The target is the B5 domain of the phenylalanine--tRNA ligase beta subunit from Cupriavidus pinatubonensis: PQRRPVSLRLARAERVLGIELSSAVVADVFQRLQLPFTRSQGADGEVFEVTPPSYRFDIEIEEDLIEEVARIYGFERIAA

The starting binder is a 120-residue nanobody (VHH): QVQLVESGGGMVQPGGSLRLSCAASGFTFSDYAMSWVRRAPGKGPEWVSSIFATGRFTLYADSVKGRFTISRDNAKNTLYLQMNSLKPEDTALYYCAKNSPNIEEGFSDWGQGTQVTVSS

Backbone model:
């Protein structure tokens, strides 16, 4: 069965994490995790629409996508 | 004036526990990611753990995962590190650090540190 897309609002992700994020950084994270996505402009800036593969049942809501960004981008930059 | 003041260090035996605190002032604490960094004798700084602004998401170095828990209380402007199952290798000066919003710039401010000594 096909998964419904999950939205990530870039500005919201920035506020939740307390760090600056570019569209390119977030796109890179999703590409590296093999999460198909599209981008659009919403009322408060850029929105990513992500379609998780069926085996990623741990991704259901926006906060799950923010966690993936924190885990990948945050670890690579903070741990260095 | 950003100020970060660590406390809660001390001497414990291997297997023991300590809880570190960091009192933050001079900035909007809830807007920033925060980290713990430690420096063992004769070594450079080693990142231990980070917690993002709302407190929902955390990261740990492999060496402490499963033993240490980072948390924050944004109402009290305080960062915490619960350290369990302590090992002699955890002996270090532990610093509270404020992450720059531009994460590639690293840490913008540091405390003076609190000493943790794990020894028989």
């Amino acid at each position: 069965p096909q998964r419904r897309p999950v939205s990530l609002r870039l500005a919201r992700a920035e506020r939740v994490l307390g760090i600056e994020l570019s569209s390119a950084v977030v796109a890179d994270v999703f590409q590296r995790l093999q999460l198909p996505f599209t981008r659009s402009q919403g009322a408060d800036g850029e929105v990513f629409e992500v379609t998780p593969p069926s085996y990623r049942f741990d991704i259901e809501i926006e906060e799950d996508l923010i966690e993936e960004v924190a885990r990948i981008y945050g670890f690579e930059r903070i741990a260095a | 004036q950003v100020q970060l003041v660590e406390s809660g260090g001390g001497m414990v035996q291997p297997g023991g526990s300590l809880r570190l605190s960091c009192a933050a002032s001079g900035f909007t604490f809830s807007d920033y990611a925060m980290s713990w960094v430690r420096r063992a004798p004769g070594k450079g700084p080693e990142w231990v753990s980070s917690i993002f602004a709302t407190g929902r998401f955390t990261l740990y170095a492999d060496s402490v995962k499963g033993r240490f828990t980072i948390s924050r209380d944004n109402a009290k402007n305080t960062l915490y590190l619960q350290m369990n199952s302590l090992k002699p290798e955890d002996t270090a000066l532990y610093y509270c650090a404020k992450n720059s919003p531009n994460i590639e710039e690293g840490f913008s401010d540091w405390g003076q540190g609190t000493q943790v000594t794990v020894s028989s």

The site is mostly helical and draws on two stretches of the target. One runs from R12 to E20, where a helix ends at V16 and L17 and gives way to a loop. The other runs from E63 to A79 and mixes acidic residues (E63, E67) with hydrophobic ones (A70, F75, I78) and basic ones (R71, R77). The nanobody meets this surface with CDR2, CDR3 and its framework residue W47. Numbering is sequential along each chain and follows no antibody scheme.

Every structure and binding effect here comes from computation, with nothing measured at the bench. Each mutant is compared with the parent sequence, meaning the best design up to that point.

## Mutant 1: F52L

Q: In CDR2, F52 rests against the target's L17, A70 and I78. What does F52L do?

A: Predicted binding is much weaker. The mutant cannot be placed on the target with confidence. Leucine is still hydrophobic, but it is probably too small to span both stretches of the site as the ring does.

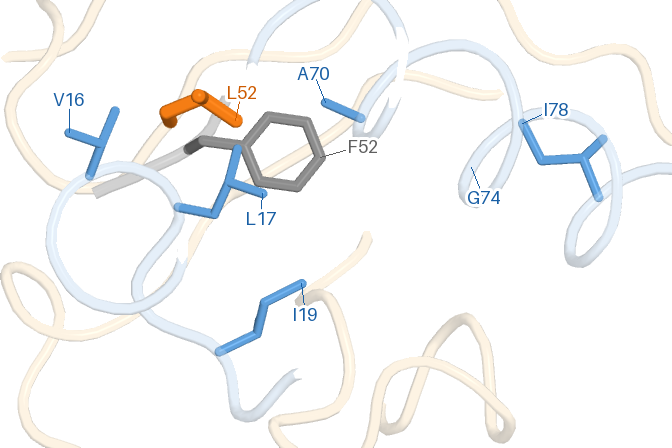
F52L is shown with the old side chain in gray, the new one in orange and target residues, including L17, A70 and I78, in blue. The close-ups each come from a single predicted structure, whose polar contacts are dashed; the text counts only contacts that most of the models share.

## Mutant 2: A53I

Q: The binder's A53 makes backbone-to-backbone hydrogen bonds with target V16 and L17. How does A53I fare?

A: The predicted effect is strongly negative, and no reliable binding mode emerges. A branched side chain may stop the two backbones from meeting closely.

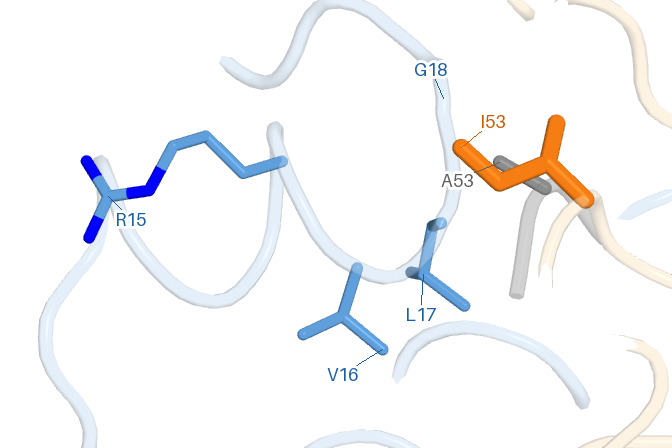
A53I appears beside target R15, V16, L17 and G18.

## Mutant 3: F52M

Q: F52M puts a flexible side chain where the binder's ring touches target L17, A70 and I78. What follows?

A: Predicted binding is far weaker. Methionine touches target L17 and I19 but lets go of A70 and I78. Nearby, binder T54 gains a hydrogen bond to the target's V16 backbone and binder F57 reaches target L17. These gains apparently cannot replace the ring's bridge across the site.

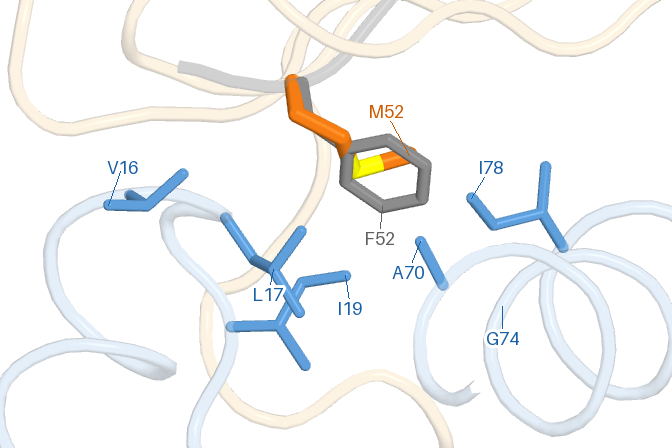
F52M is drawn among target L17, I19, A70 and I78.

## Mutant 4: F57R

Q: F57 of CDR2 lies against target V16, E63, I66 and E67. What happens when F57R brings in a positive charge?

A: The predicted effect is large and negative, and the modelled complex is uncertain. Nearby acids do not guarantee a salt bridge, and arginine may be too long for this space.

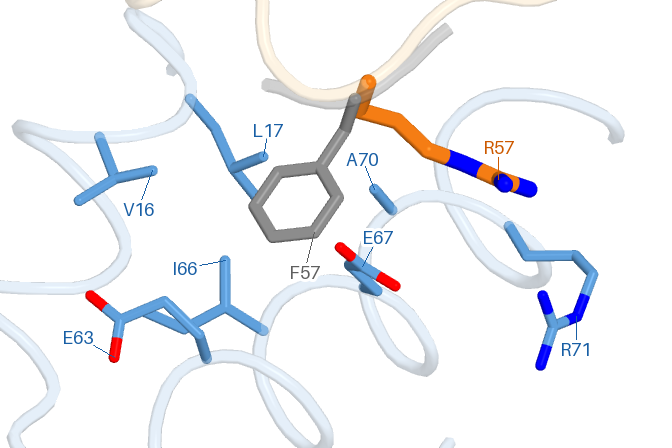
F57R is shown with target V16, E63, I66 and E67.

## Mutant 5: S50F

Q: The small S50 in CDR2 touches target I78. How does S50F change things?

A: It leaves predicted binding much weaker, with no dependable placement of the binder. Serine already reaches the target, so there is probably no room for a ring.

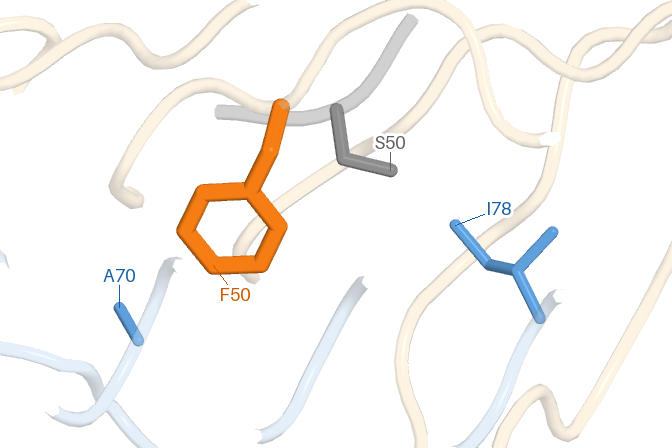
S50F appears with target A70 and I78.

## Mutant 6: L59F

Q: L59 of CDR2 sits against target G74 and F75. What is the effect of L59F?

A: Predicted binding is weaker. The ring keeps target F75 and adds A70 and R71, but leaves G74. Binder F52 picks up target I19 and G74, while binder F57 trades target E63 for L17. The reshuffling suggests that the larger residue disturbs the fit even as it adds contacts.

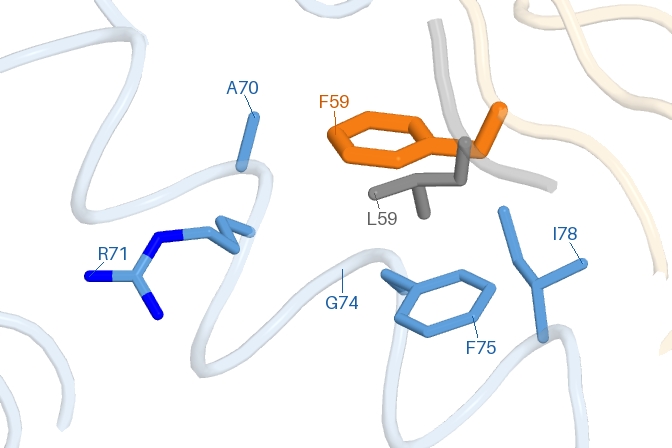
L59F is drawn beside target A70, R71, G74 and F75.

## Mutant 7: P101S

Q: In CDR3, P101 leans on target E20, and their backbones share a hydrogen bond. What does P101S do?

A: Predicted binding is about the same, and the parent sequence stays. Serine preserves both the contact and the hydrogen bond, so neither seems to need proline's rigid ring.

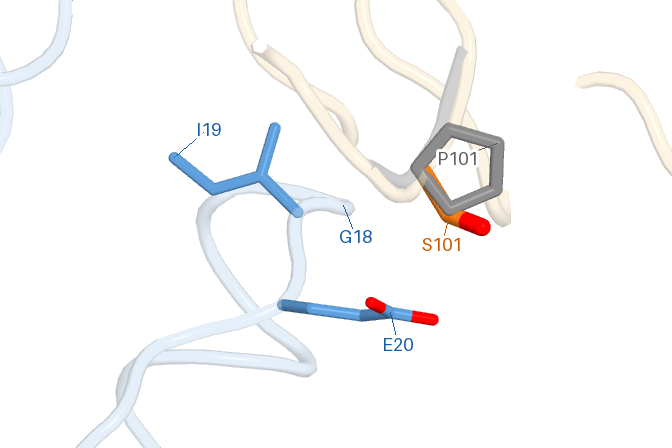
P101S is shown next to target G18, I19 and E20.

## Mutant 8: A53L

Q: A53L lengthens the binder residue whose backbone pairs with target V16 and L17. How does it turn out?

A: The predicted effect is sharply negative. Leucine touches target G18, but the backbone bonds disappear and the nanobody shifts. Binder L59 gains target A70 and R71, while binder W47 loses target A79 and binder S50 and F52 lose target I78. Bulk here seems to lever the binder out of position.

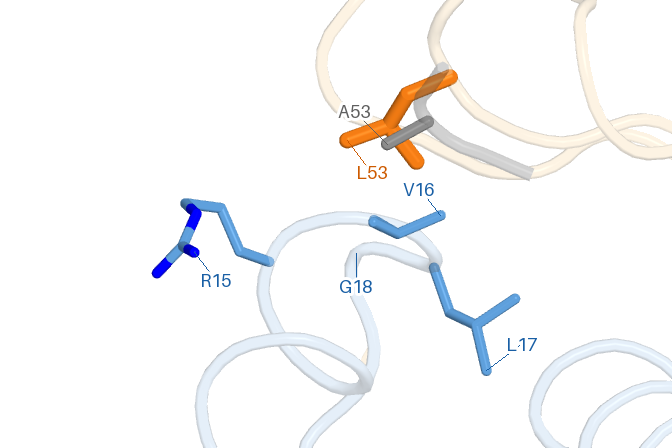
A53L appears with target V16, L17 and G18.

## Mutant 9: L59Y

Q: What if L59Y puts tyrosine at the binder's contact with target G74 and F75?

A: Predicted binding comes out weaker. Tyrosine meets target A70 and F75, and binder F57 gains target L17. Both aromatic replacements at position 59 give up target G74, which hints that leucine fits that part of the helix more snugly.

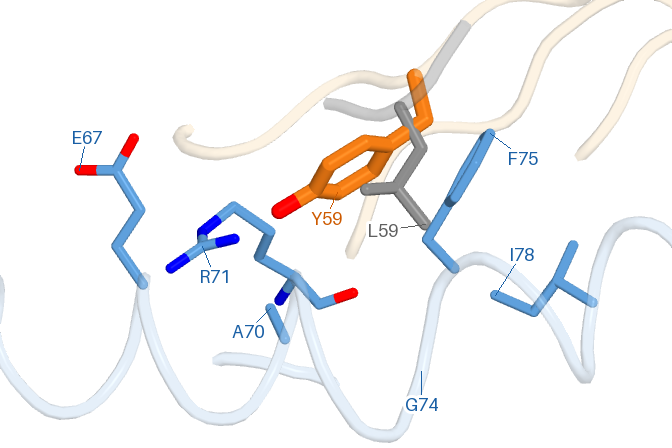
L59Y is drawn with target A70, G74 and F75.

## Mutant 10: F57N

Q: F57N swaps the binder's ring beside target V16, E63, I66 and E67 for a small amide. What results?

A: Predicted binding is stronger, and this mutant becomes the parent sequence. N57 hydrogen bonds to target E67 and touches L17 and A70, while binder F52 adds target I19. A compact polar residue probably suits this border between acidic and hydrophobic surface better than bulky phenylalanine or long arginine.

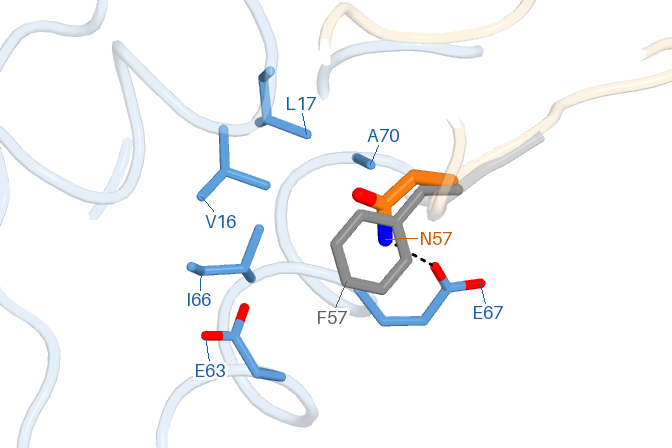
F57N is shown among target L17, E63, E67 and A70.

## Mutant 11: E104R

Q: In the new parent sequence, E104 of CDR3 hydrogen bonds to target Y73 and lies against R77, forming a salt bridge. What does the charge reversal E104R do?

A: The predicted effect is negative. Arginine only grazes target Y73 and R77. The likely cost is the loss of both polar bonds, along with placing like charges near each other.

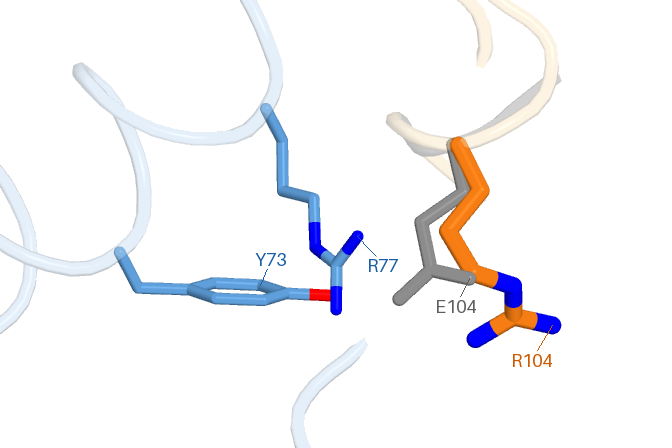
E104R appears beside target Y73 and R77.

## Mutant 12: S35T

Q: S35 in CDR1 makes only glancing contact with target I78. How does the extra methyl group of S35T play out?

A: Predicted binding is weaker. Threonine is just as marginal against target I78, and binder L59 loses its contact with target F75. The local contacts do not explain the result, so the effect may be indirect.

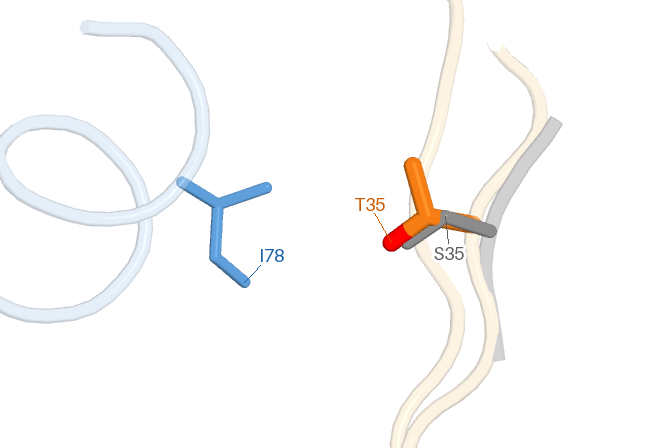
S35T is drawn with target I78.

## Mutant 13: R56F

Q: R56 of CDR2 forms a salt bridge with target E63. What comes of R56F?

A: This replacement has a negative predicted effect. Phenylalanine finds no lasting partner, although binder T54 gains a hydrogen bond to the target's V16 backbone. The lost salt bridge may matter less than leaving a wholly nonpolar ring with nothing to cover it.

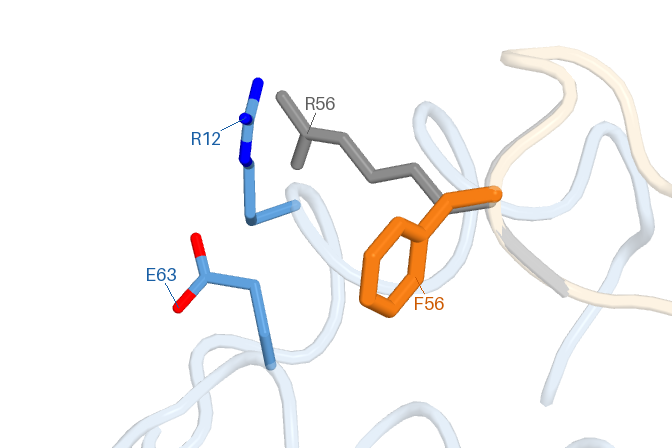
R56F is shown with target R12 and E63.

## Mutant 14: A53G

Q: A53G removes the methyl group from the binder residue that bonds to the backbone of target V16 and L17. What happens?

A: Predicted binding is far weaker, and no trustworthy arrangement of the complex emerges. Glycine may make the loop too flexible. Taken with the isoleucine and leucine mutants, this suggests that alanine is small enough to fit while still restraining the backbone.

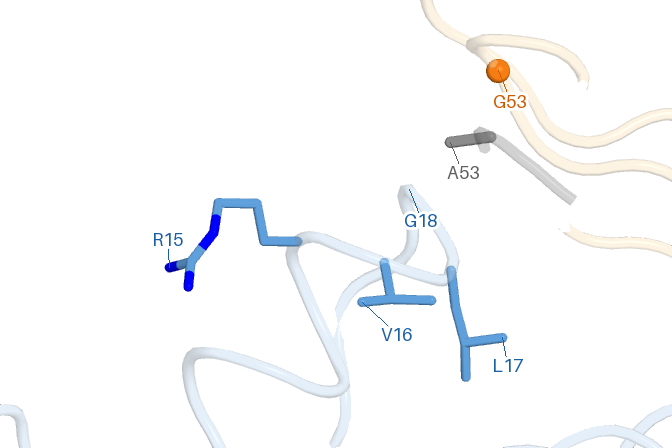
A53G appears next to target R15, V16, L17 and G18.

## Mutant 15: F52L with N57 present

Q: With F57N in place, binder F52 contacts target L17, I19, A70 and I78. How does F52L fare in this setting?

A: The predicted effect is again strongly negative, and the binder's position is unresolved. The hydrogen bond from N57 does not appear to make the ring dispensable.

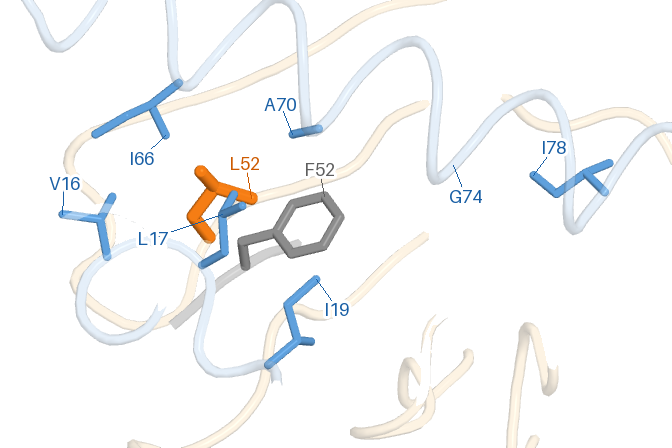
F52L is drawn among target L17, I19, A70 and I78.

## Mutant 16: N102T

Q: N102 of CDR3 just brushes target E20. What does N102T bring?

A: Predicted binding is weaker, even though threonine forms a hydrogen bond to target E20. The contacts offer no explanation, though a branched residue might suit the loop's shape less well.

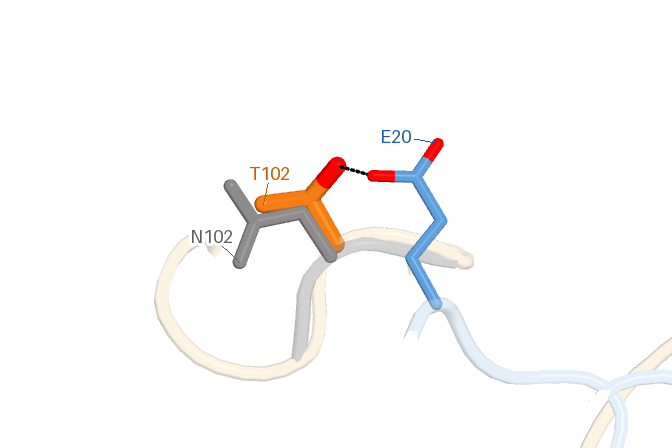
N102T is shown beside target E20.

## Mutant 17: P101Y

Q: Binder P101 touches target E20 and bonds to its backbone. What happens with the larger side chain of P101Y?

A: The predicted effect is positive, and the parent sequence now carries F57N+P101Y. Tyrosine keeps the backbone bond and lies along target G18, I19 and E20. Since serine makes little difference here, the gain probably comes from covering more of the target's loop, rather than from removing proline.

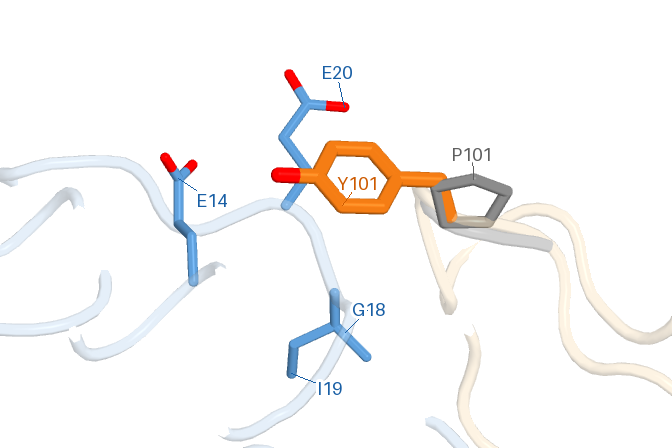
P101Y appears with target G18, I19 and E20.

## Mutant 18: R56Y

Q: Binder R56 now has its salt bridge to target E63 but also sits near the positive charge of target R12. What does R56Y do?

A: Predicted binding is essentially unchanged, so the parent sequence keeps arginine. Tyrosine makes no persistent contact with the target. Losing an attraction and a repulsion together may roughly cancel, and tyrosine may tolerate solvent better than phenylalanine. The two rings are tested in different parent sequences, so that comparison is tentative.

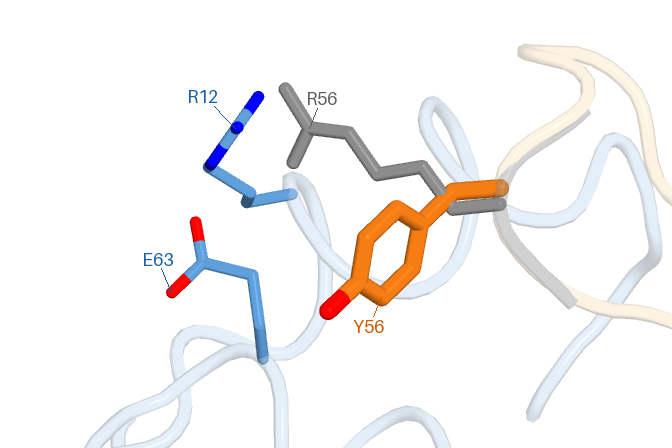
R56Y is drawn with target R12 and E63.

## The final design

The best design overall is F57N+P101Y, with much stronger predicted binding than the starting nanobody. Its sequence is: QVQLVESGGGMVQPGGSLRLSCAASGFTFSDYAMSWVRRAPGKGPEWVSSIFATGRNTLYADSVKGRFTISRDNAKNTLYLQMNSLKPEDTALYYCAKNSYNIEEGFSDWGQGTQVTVSS

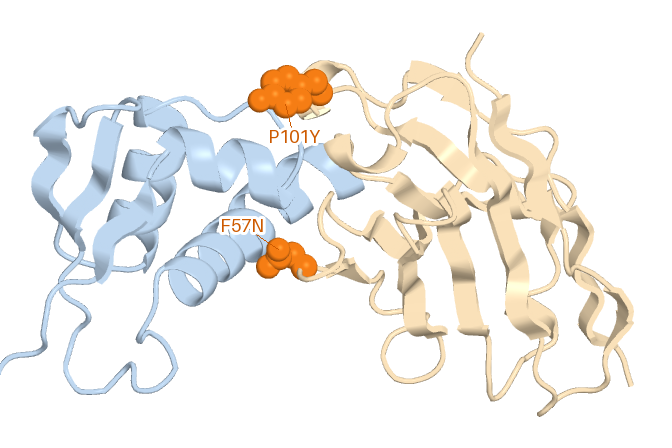
The whole final complex is shown with the target in pale blue, the binder in pale orange and the side chains of F57N+P101Y as orange spheres.

## What this target wants

The predictions favor a closely fitted CDR2 that joins the two stretches of the site. Binder F52 spans target L17, I19, A70 and I78, and neither leucine nor methionine stands in for it. Binder A53 and T54 pair with the target's backbone at L17 and V16, with alanine preferred at 53 over both larger and smaller residues. Around target G74, F75, I78 and A79, the favored binder residues are a small serine at 50 and leucine at 59, alongside W47, which is never varied.

The predicted gains come from a short polar side chain at binder position 57, which bonds to target E67, and a tyrosine at 101, which covers the target's G18 to E20 loop. The predictions also favor an acidic E104 on the binder facing target Y73 and R77. Its untested neighbor I103 supplies hydrophobic contact, and position 56 accepts arginine or tyrosine.

The binder replacements to avoid, by these predictions, are added bulk at 50, 53 or 59, glycine at 53, loss of the ring at 52, arginine at 57 or 104, phenylalanine at 56, and threonine at 35 or 102. A new contact alone is not enough: the favored replacements improve the local fit while leaving the hydrophobic center of the interface in place.